# Reshaping a nanobody interface with a plasmid stabilisation system protein

The target, a plasmid stabilisation system protein from Eubacteriales: MAYKLKISEEARLQLKEIIEYMTLKLRNSKAATDFLNTLEKKYDQLCLNPEMYEYTNDMRLRSLGYRRMPVDNYIVLYLVDKDKTEIQIDGIFYSKYNYRNDR

The starting nanobody: EVQLVESGGGLVQAGESLRLSCAASGSEGFSFLVGWYRQPPGKQREGVAAIFDEIFPYYAESVKGRFAISKANAKNTVYLQMNSLRPEDTAVYYCKVHSEFGMYWGQGTQVTVSS

Predicted complex (target, then binder):
């Protein structure tokens, strides 16, 4: 049974800002399309294998159980609740170097 | 929980049009990504069209210019207008919705385009 993926309001708004940046400021609809397609594929894979990505390097967030999923130049922070079979997406942040600890 | 019901599929001849509908019901939170996927015979499911947060519609290259996605928020319904249909558009078409309560798939509707 695949996990249920829940997306916080904050993560939704962060994604909206990212897409608006790509489409409105950069005038690059192809980049926005590619990013959304990649994100959707990774969310599908995550629901089938929730623990496939590493814990975040930030010690406080790691102690709370946060994992990080890279998507292009961004990092998605999420929690896995095995008892509820749920994934909670709590943030999407720009990562300049793809190795950067988002806290 | 959200229930998704697709309709509007069928058998048509090449060059004709169909309009697919996906109605959402139940305890739906506001949907911020809704789209159509299709699975051609013997192939993997592929994206067709989607609307991100009512601000950004996007399409697969193979359907751009022929298909149009739209949303009727008052009815919690998403439409896929499919014009100039080709035999390669033959597939089971699925609605997919992201809401704050999760990701949901419809059960699919068959579209068959004969030459």
């Amino acid at each position: 049974m695949a996990y249920k993926l829940k997306i916080s309001e904050e993560a939704r708004l962060q994604l909206k800002e990212i897409i608006e940046y790509m489409t409105l400021k950069l005038r690059n609809s192809k980049a926005a399309t590619d990013f959304l397609n990649t994100l959707e594929k990774k969310y599908d894979q995550l629901c089938l294998n929730p623990e496939m990505y590493e814990y975040t390097n930030d010690m406080r967030l790691r102690s709370l159980g946060y994992r990080r999923m890279p998507v292009d130049n961004y990092i998605v922070l999420y929690l896995v609740d095995k008892d509820k079979t749920e994934i909670q997406i709590d943030g999407i942040f720009y990562s300049k170097y793809n190795y950067r600890n988002d806290r | 929980e959200v229930q998704l019901v697709e309709s509007g599929g069928g058998l048509v001849q090449a060059g004709e049009s169909l309009r697919l509908s996906c109605a959402a019901s139940g305890s739906e939170g506001f949907s911020f990504l809704v789209g159509w996927y299709r699975q051609p015979p013997g192939k993997q499911r592929e994206g067709v069209a989607a609307i991100f947060d009512e601000i950004f519609p996007y399409y697969a290259e193979s359907v751009k210019g022929r298909f149009a996605i739209s949303k009727a928020n008052a009815k919690n319904t998403v439409y896929l207008q499919m014009n100039s249909l080709r035999p390669e558009d033959t597939a089971v078409y699925y609605c997919k919705v992201h809401s704050e309560f999760g990701m949901y798939w419809g059960q699919g509707t068959q579209v068959t385009v004969s030459s």

Residues are numbered sequentially along each chain, without an antibody numbering scheme. The site spanned a strand of the target (Lys4 to Ile7) and a helical face running from Arg12 to Cys47. All structures and outcomes came from computation rather than experiment. Each round was compared with the baseline, the best design up to that point.

## CDR1 and its CDR2 neighbour

Round 1 made F32Y in CDR1, where Phe32 rested against the target's Ile7 and Arg12. The variant ranked better and became the baseline. Tyr32 kept both partners. Elsewhere, the binder's His98 reached Ile7 and Met103 reached Cys47, while Asp53 lost its salt bridge to Lys16. A ring with a polar tip may suit this partly greasy, partly charged spot.

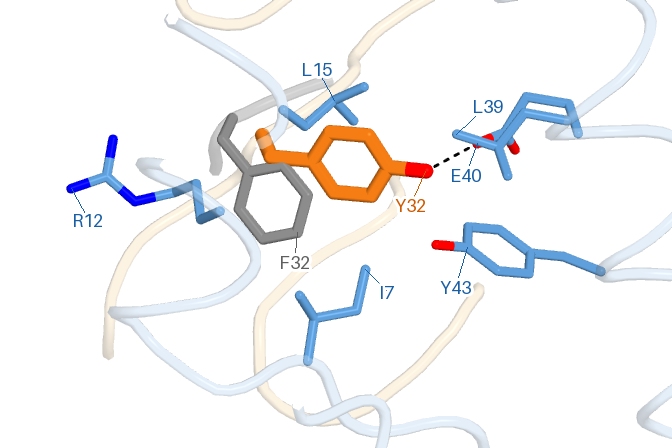
F32Y near the target's Ile7 and Arg12, with the old side chain gray, the new one orange and target residues blue. Dashes in these pictures mark polar contacts in a single prediction; only those that persist from model to model count as bonds in the text.

Next door, Leu33 lay against the target's Glu40, and round 2 tried L33Y. This ranked far better and was carried forward. Tyr33 still met Glu40, and the binder's Met103 traded its Cys47 contact for a backbone hydrogen bond with Leu5. The broader ring may have helped seat CDR3 against the target's strand.

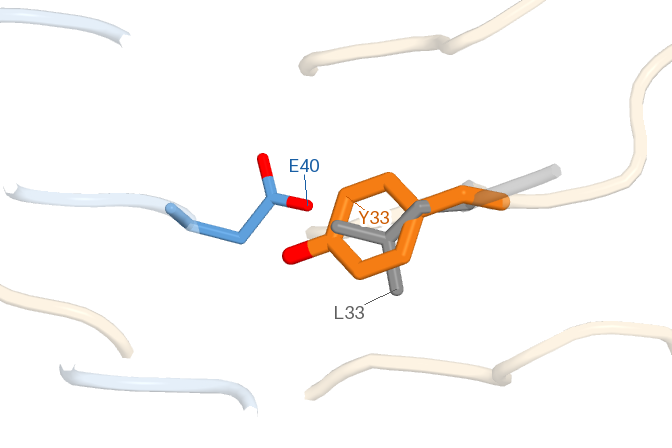
L33Y beside the target's Glu40.

Round 3 combined Y33R+F52L, replacing the ring on Glu40 and a CDR2 ring nestled among the target's Leu15, Lys16, Ile19 and Leu36. The pair ranked far worse. Arg33 formed a salt bridge with Glu40, but Leu52 missed Lys16, and Met103 let go of Leu5. The new charge pair apparently could not make up for the losses, though neither substitution could be blamed alone.

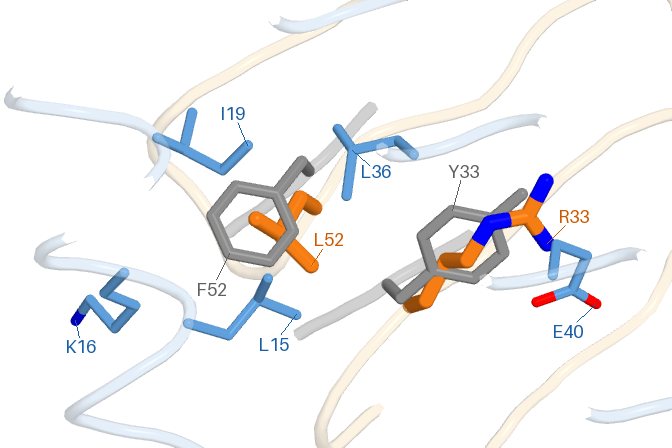
Y33R+F52L with the target's Leu15, Lys16, Ile19, Leu36 and Glu40.

## The helical face and the strand

In CDR2, Tyr58 covered the target's Thr33 and Leu36. Round 4 tested Y58R, which ranked far worse. Arg58 kept those contacts and added a hydrogen bond to Asn37, yet the binder's Phe52 came away from Ile19 and Leu36. Tyrosine probably supported the neighbouring hydrophobic packing in a way the flexible arginine could not.

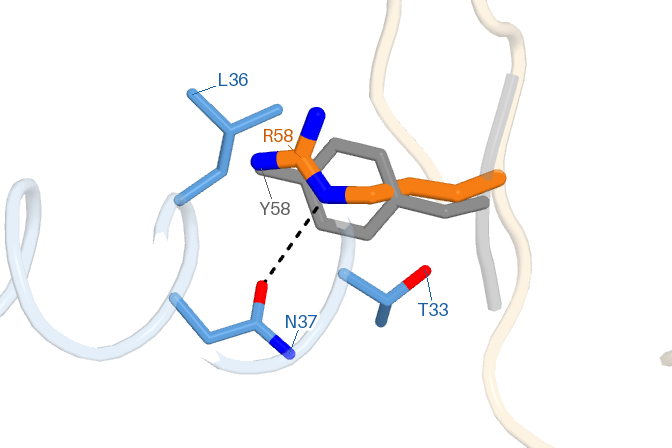
Y58R near the target's Thr33, Leu36 and Asn37.

Round 5 introduced G102D in CDR3, where glycine only grazed the target's Leu5 and Lys6. The result ranked far worse. Asp102 met Lys4 and formed a salt bridge with Lys6, and Phe101 gained a backbone hydrogen bond to Ile7, but the binder's Tyr104 lost its hold on Lys4. The loop may have needed glycine's backbone freedom to present its other residues.

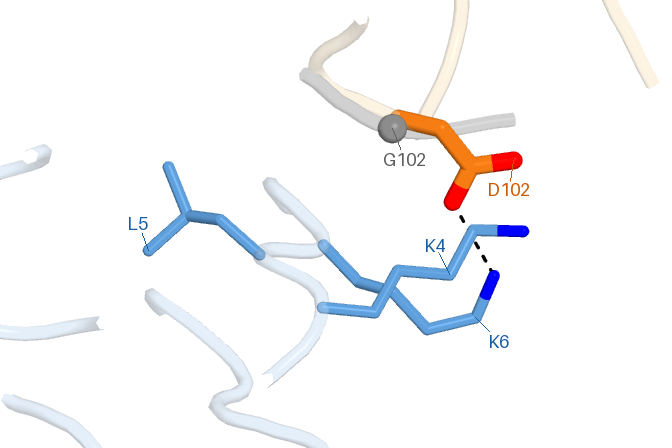
G102D beside the target's Lys4, Leu5 and Lys6.

Round 6 paired Y32W+F101L. In the baseline, Tyr32 leaned on the target's Arg12, while Phe101 merely brushed Lys4 and Lys6. Ranking better, this variant became the new baseline. Trp32 spanned both Ile7 and Arg12, and Leu101 made a hydrogen bond to Lys4 involving the backbone. The larger indole plausibly covered more of its patch, but the two contributions were not separated.

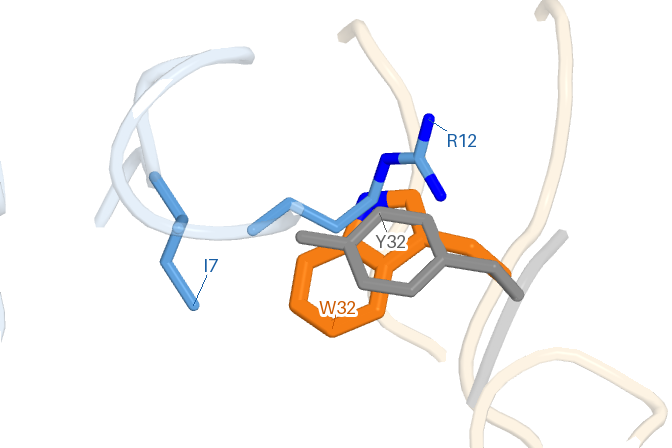
Y32W against the target's Ile7 and Arg12.

## Around Leu36, Glu40 and Arg12

F52V+H98M, in round 7, changed the binder's ring among Leu15, Lys16, Ile19 and Leu36, along with a CDR3 histidine that touched Ile7 and Tyr43 and hydrogen-bonded to Glu40. It ranked far worse. The complex could not be modelled reliably, so the new contacts were unknown. Reduced hydrophobic bulk, the loss of histidine's hydrogen bond, or both could have been responsible.

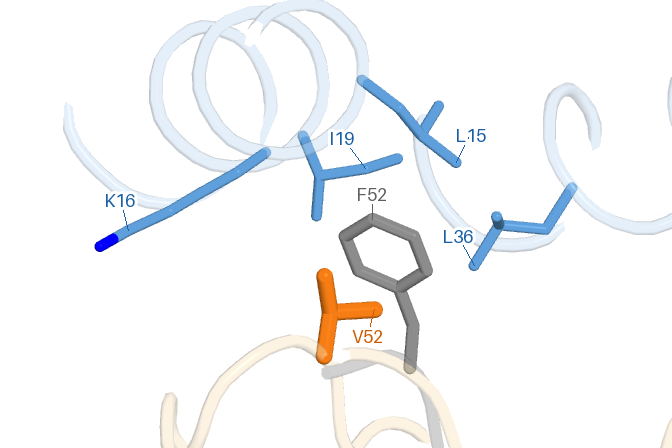
F52V among the target's Leu15, Lys16, Ile19 and Leu36.

Round 8 returned to the tyrosine lying on the target's Glu40 with Y33P, and the design ranked far worse. Pro33 scarcely reached Glu40, and the nanobody shifted. Its Tyr37 picked up a hydrogen bond to Glu40, but Trp32 left Arg12, Ile55 left Glu20 and Phe56 left Ile19. Proline removed the broad ring and probably strained the backbone as well.

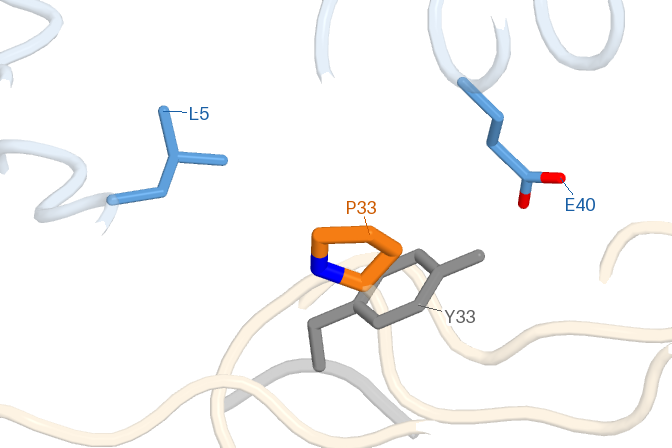
Y33P near the target's Leu5 and Glu40, with the old binder laid onto the new pose.

Phe30 in CDR1 had no lasting contact with the target when round 9 applied F30D. The ranking stayed about the same, and the baseline was retained. Asp30 found no steady partner either, which likely explained why so different a side chain mattered so little.

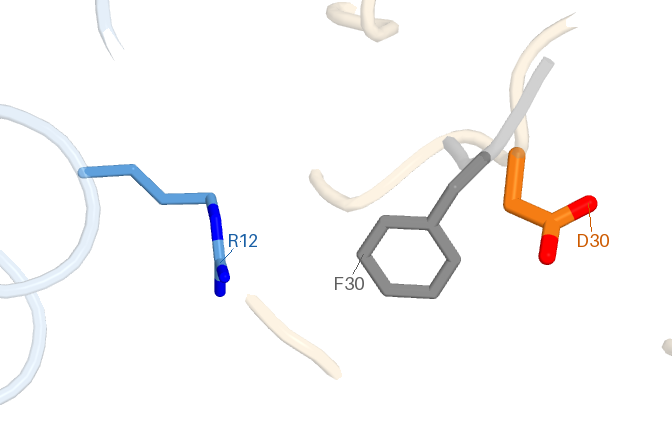
F30D, shown with the target's Arg12.

Round 10 tried D53V+K96R. The binder's Asp53 formed a salt bridge with Arg12 and touched Lys16, while Lys96 paired with Glu40 and Asp44 and hydrogen-bonded to the Glu40 backbone. Together the substitutions ranked far worse, and no trustworthy binding arrangement emerged. Valine could not pair with Arg12, and arginine, though still positive, may have fitted the acidic patch poorly. Their separate effects remained unknown.

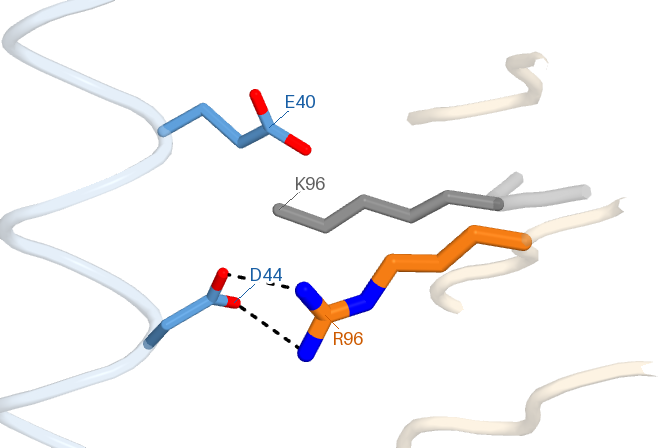
K96R near the target's Glu40 and Asp44.

## The CDR2 aromatics

Round 11 made Y58F, removing only the hydroxyl from the ring over the target's Thr33 and Leu36. It ranked far worse, with the nanobody's placement left uncertain. The hydroxyl seemed to matter, but Tyr58 had shown no hydrogen bond to the target, so the contacts did not explain why.

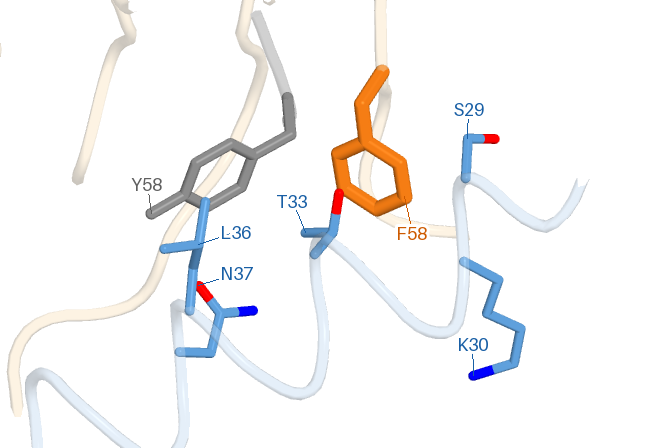
Y58F near the target's Ser29, Lys30, Thr33, Leu36 and Asn37.

In round 12, F52I replaced the ring set among the target's Leu15, Lys16, Ile19 and Leu36. This variant ranked far worse and yielded no dependable model of the complex. Isoleucine is hydrophobic too, but its shorter, branched shape probably could not fill the same space.

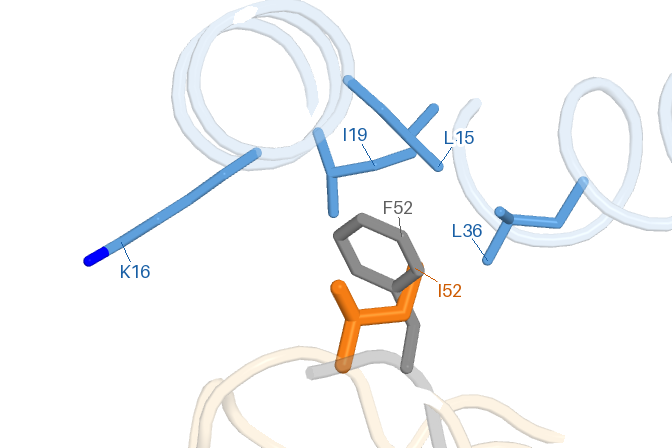
F52I among the target's Leu15, Lys16, Ile19 and Leu36.

Round 13 put F52L alone at that same spot. It ranked worse, though less drastically than isoleucine. Leu52 held Leu15 and Ile19 but fell short of Lys16 and Leu36, and the binder's Phe56 lost Ser29. Leucine branches farther from the backbone, which may have made it a closer, if still undersized, stand-in for phenylalanine.

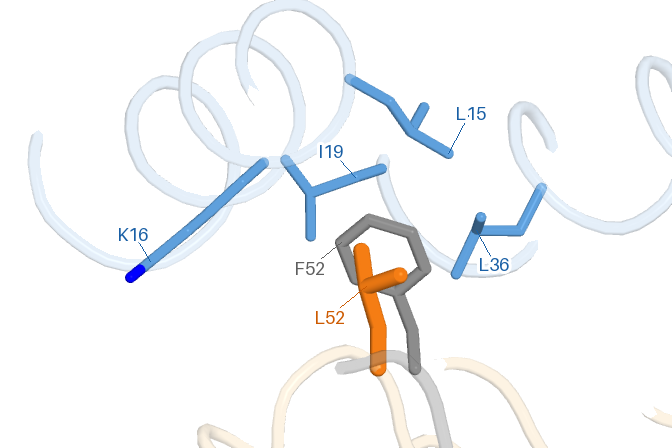
F52L with the target's Leu15, Lys16, Ile19 and Leu36.

## CDR3 along the strand

The binder's Met103 lay against Leu5 and shared a backbone hydrogen bond with it. With M103Y, round 14 produced a design that ranked far worse. Tyr103 preserved both interactions, touched Cys47 and hydrogen-bonded to Asp44. These contacts did not account for the drop, although a rigid ring may have fitted less comfortably than flexible methionine.

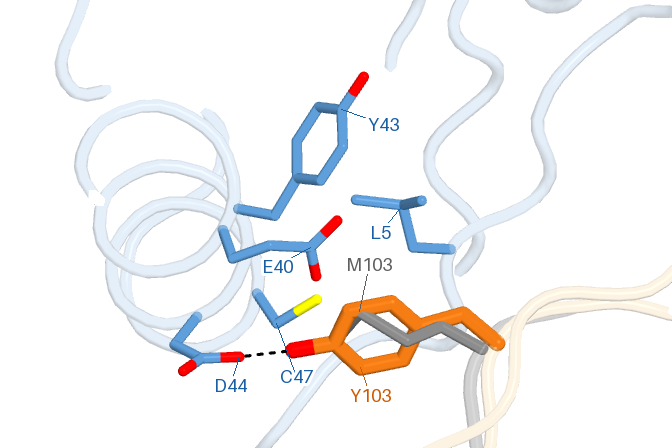
M103Y near the target's Leu5, Asp44 and Cys47.

Round 15 tested L101N, at a residue whose link to the target was a backbone hydrogen bond involving Lys4. The ranking was essentially unchanged, so leucine stayed. Asn101 made the same bond, suggesting that the choice between these side chains counted for little.

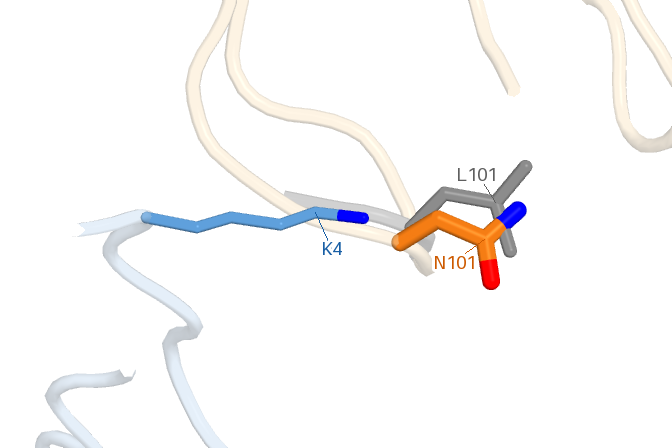
L101N beside the target's Lys4.

## CDR2 across the helices

Round 16 joined D53L+F56S. Asp53 paired with the target's Arg12 and touched Lys16, and Phe56 stretched across Ile19, Thr23, Ser29, Ala32 and Leu36. The combination ranked far worse and could not be placed on the target with confidence. Removing either the charge or the broad hydrophobic cover might have caused this.

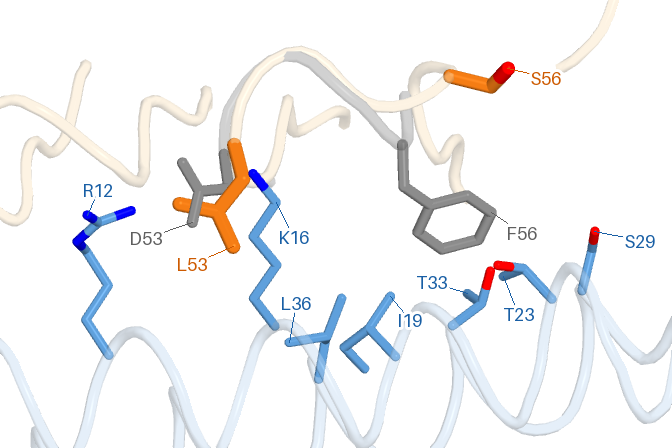
D53L+F56S near the target's Arg12, Lys16, Ile19 and Leu36, with the variant laid onto the earlier design's pose.

Y58V, in round 17, shortened the side chain over the target's Thr33 and Leu36. It ranked far worse. Val58 touched Thr23 instead, and the interface rearranged: the binder's Asp53 formed a salt bridge with Lys16, Ile55 lost Lys16 and Glu20, and Phe56 moved from Thr23 to Glu20. Valine was probably too small to hold CDR2 in its former position.

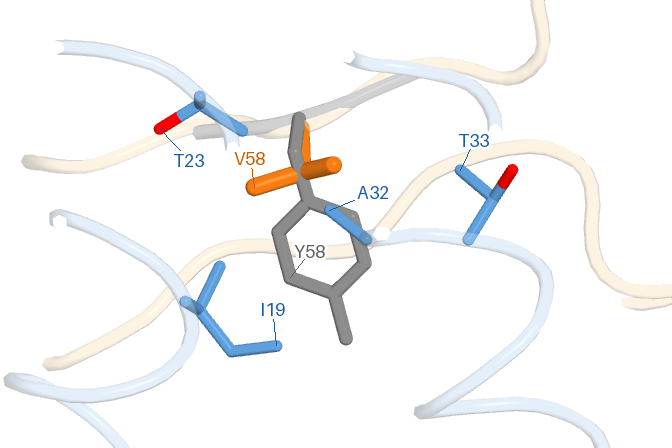
Y58V near the target's Ile19, Thr23, Ala32 and Thr33, with the old binder laid onto the new pose.

Round 18 replaced the same tyrosine on Thr33 and Leu36 through Y58D. The variant ranked far worse, and no convincing complex was found. A short, charged side chain was likely a poor cover for leucine, and it lacked the ring and hydroxyl combination that every replacement here had given up.

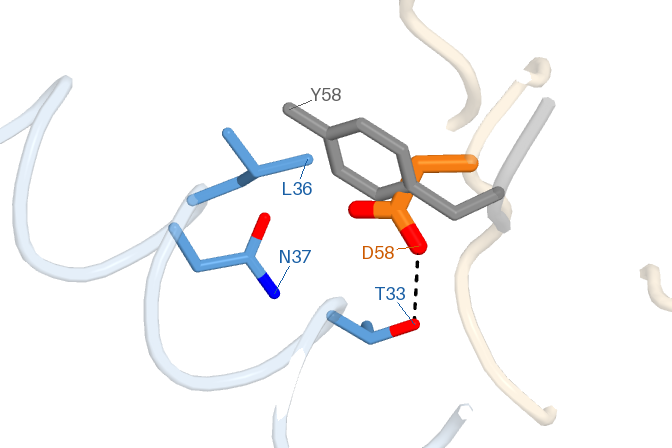
Y58D near the target's Thr33, Leu36 and Asn37.

## What the target wants from a binder

The best design came from round 6 and carried F32W+L33Y+F101L relative to the start. It ranked far better than the starting nanobody, and its interface was predicted with confidence.

Its sequence: EVQLVESGGGLVQAGESLRLSCAASGSEGFSWYVGWYRQPPGKQREGVAAIFDEIFPYYAESVKGRFAISKANAKNTVYLQMNSLRPEDTAVYYCKVHSELGMYWGQGTQVTVSS

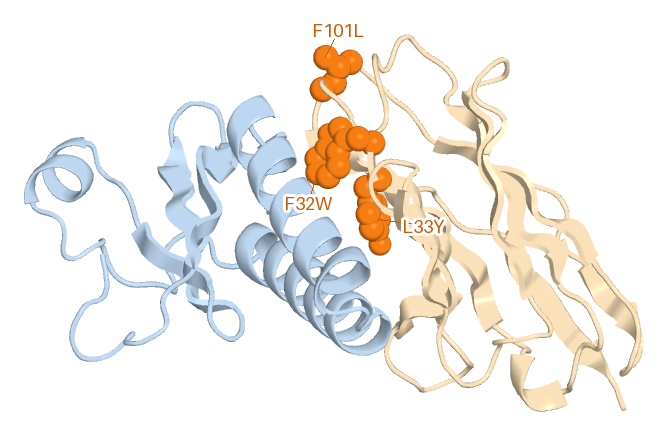
The final complex, with the target pale blue, the binder pale orange and side chains that differ from the start as orange spheres.

The predictions favored aromatic side chains across the helical face: a large ring at binder position 32 over Ile7 and Arg12, tyrosine at 33 against Glu40, phenylalanine at 52 among Leu15, Ile19 and Leu36, and specifically tyrosine at 58 over Thr33 and Leu36. They also supported keeping the binder's Phe56 on the hydrophobic patch, Asp53 opposite Arg12, and Lys96 and His98 by Glu40, although these were changed only in pairs.

Along the target's strand, the models favored glycine at binder position 102, methionine at 103 with its backbone bonded to Leu5, and Tyr104 left in contact with Lys4. Position 30 tolerated aspartate and position 101 asparagine. The changes to avoid were smaller side chains at 52, proline at 33 and loss of tyrosine at 58. An added salt bridge or hydrogen bond did not by itself improve predicted binding, especially when existing contacts were lost along the way.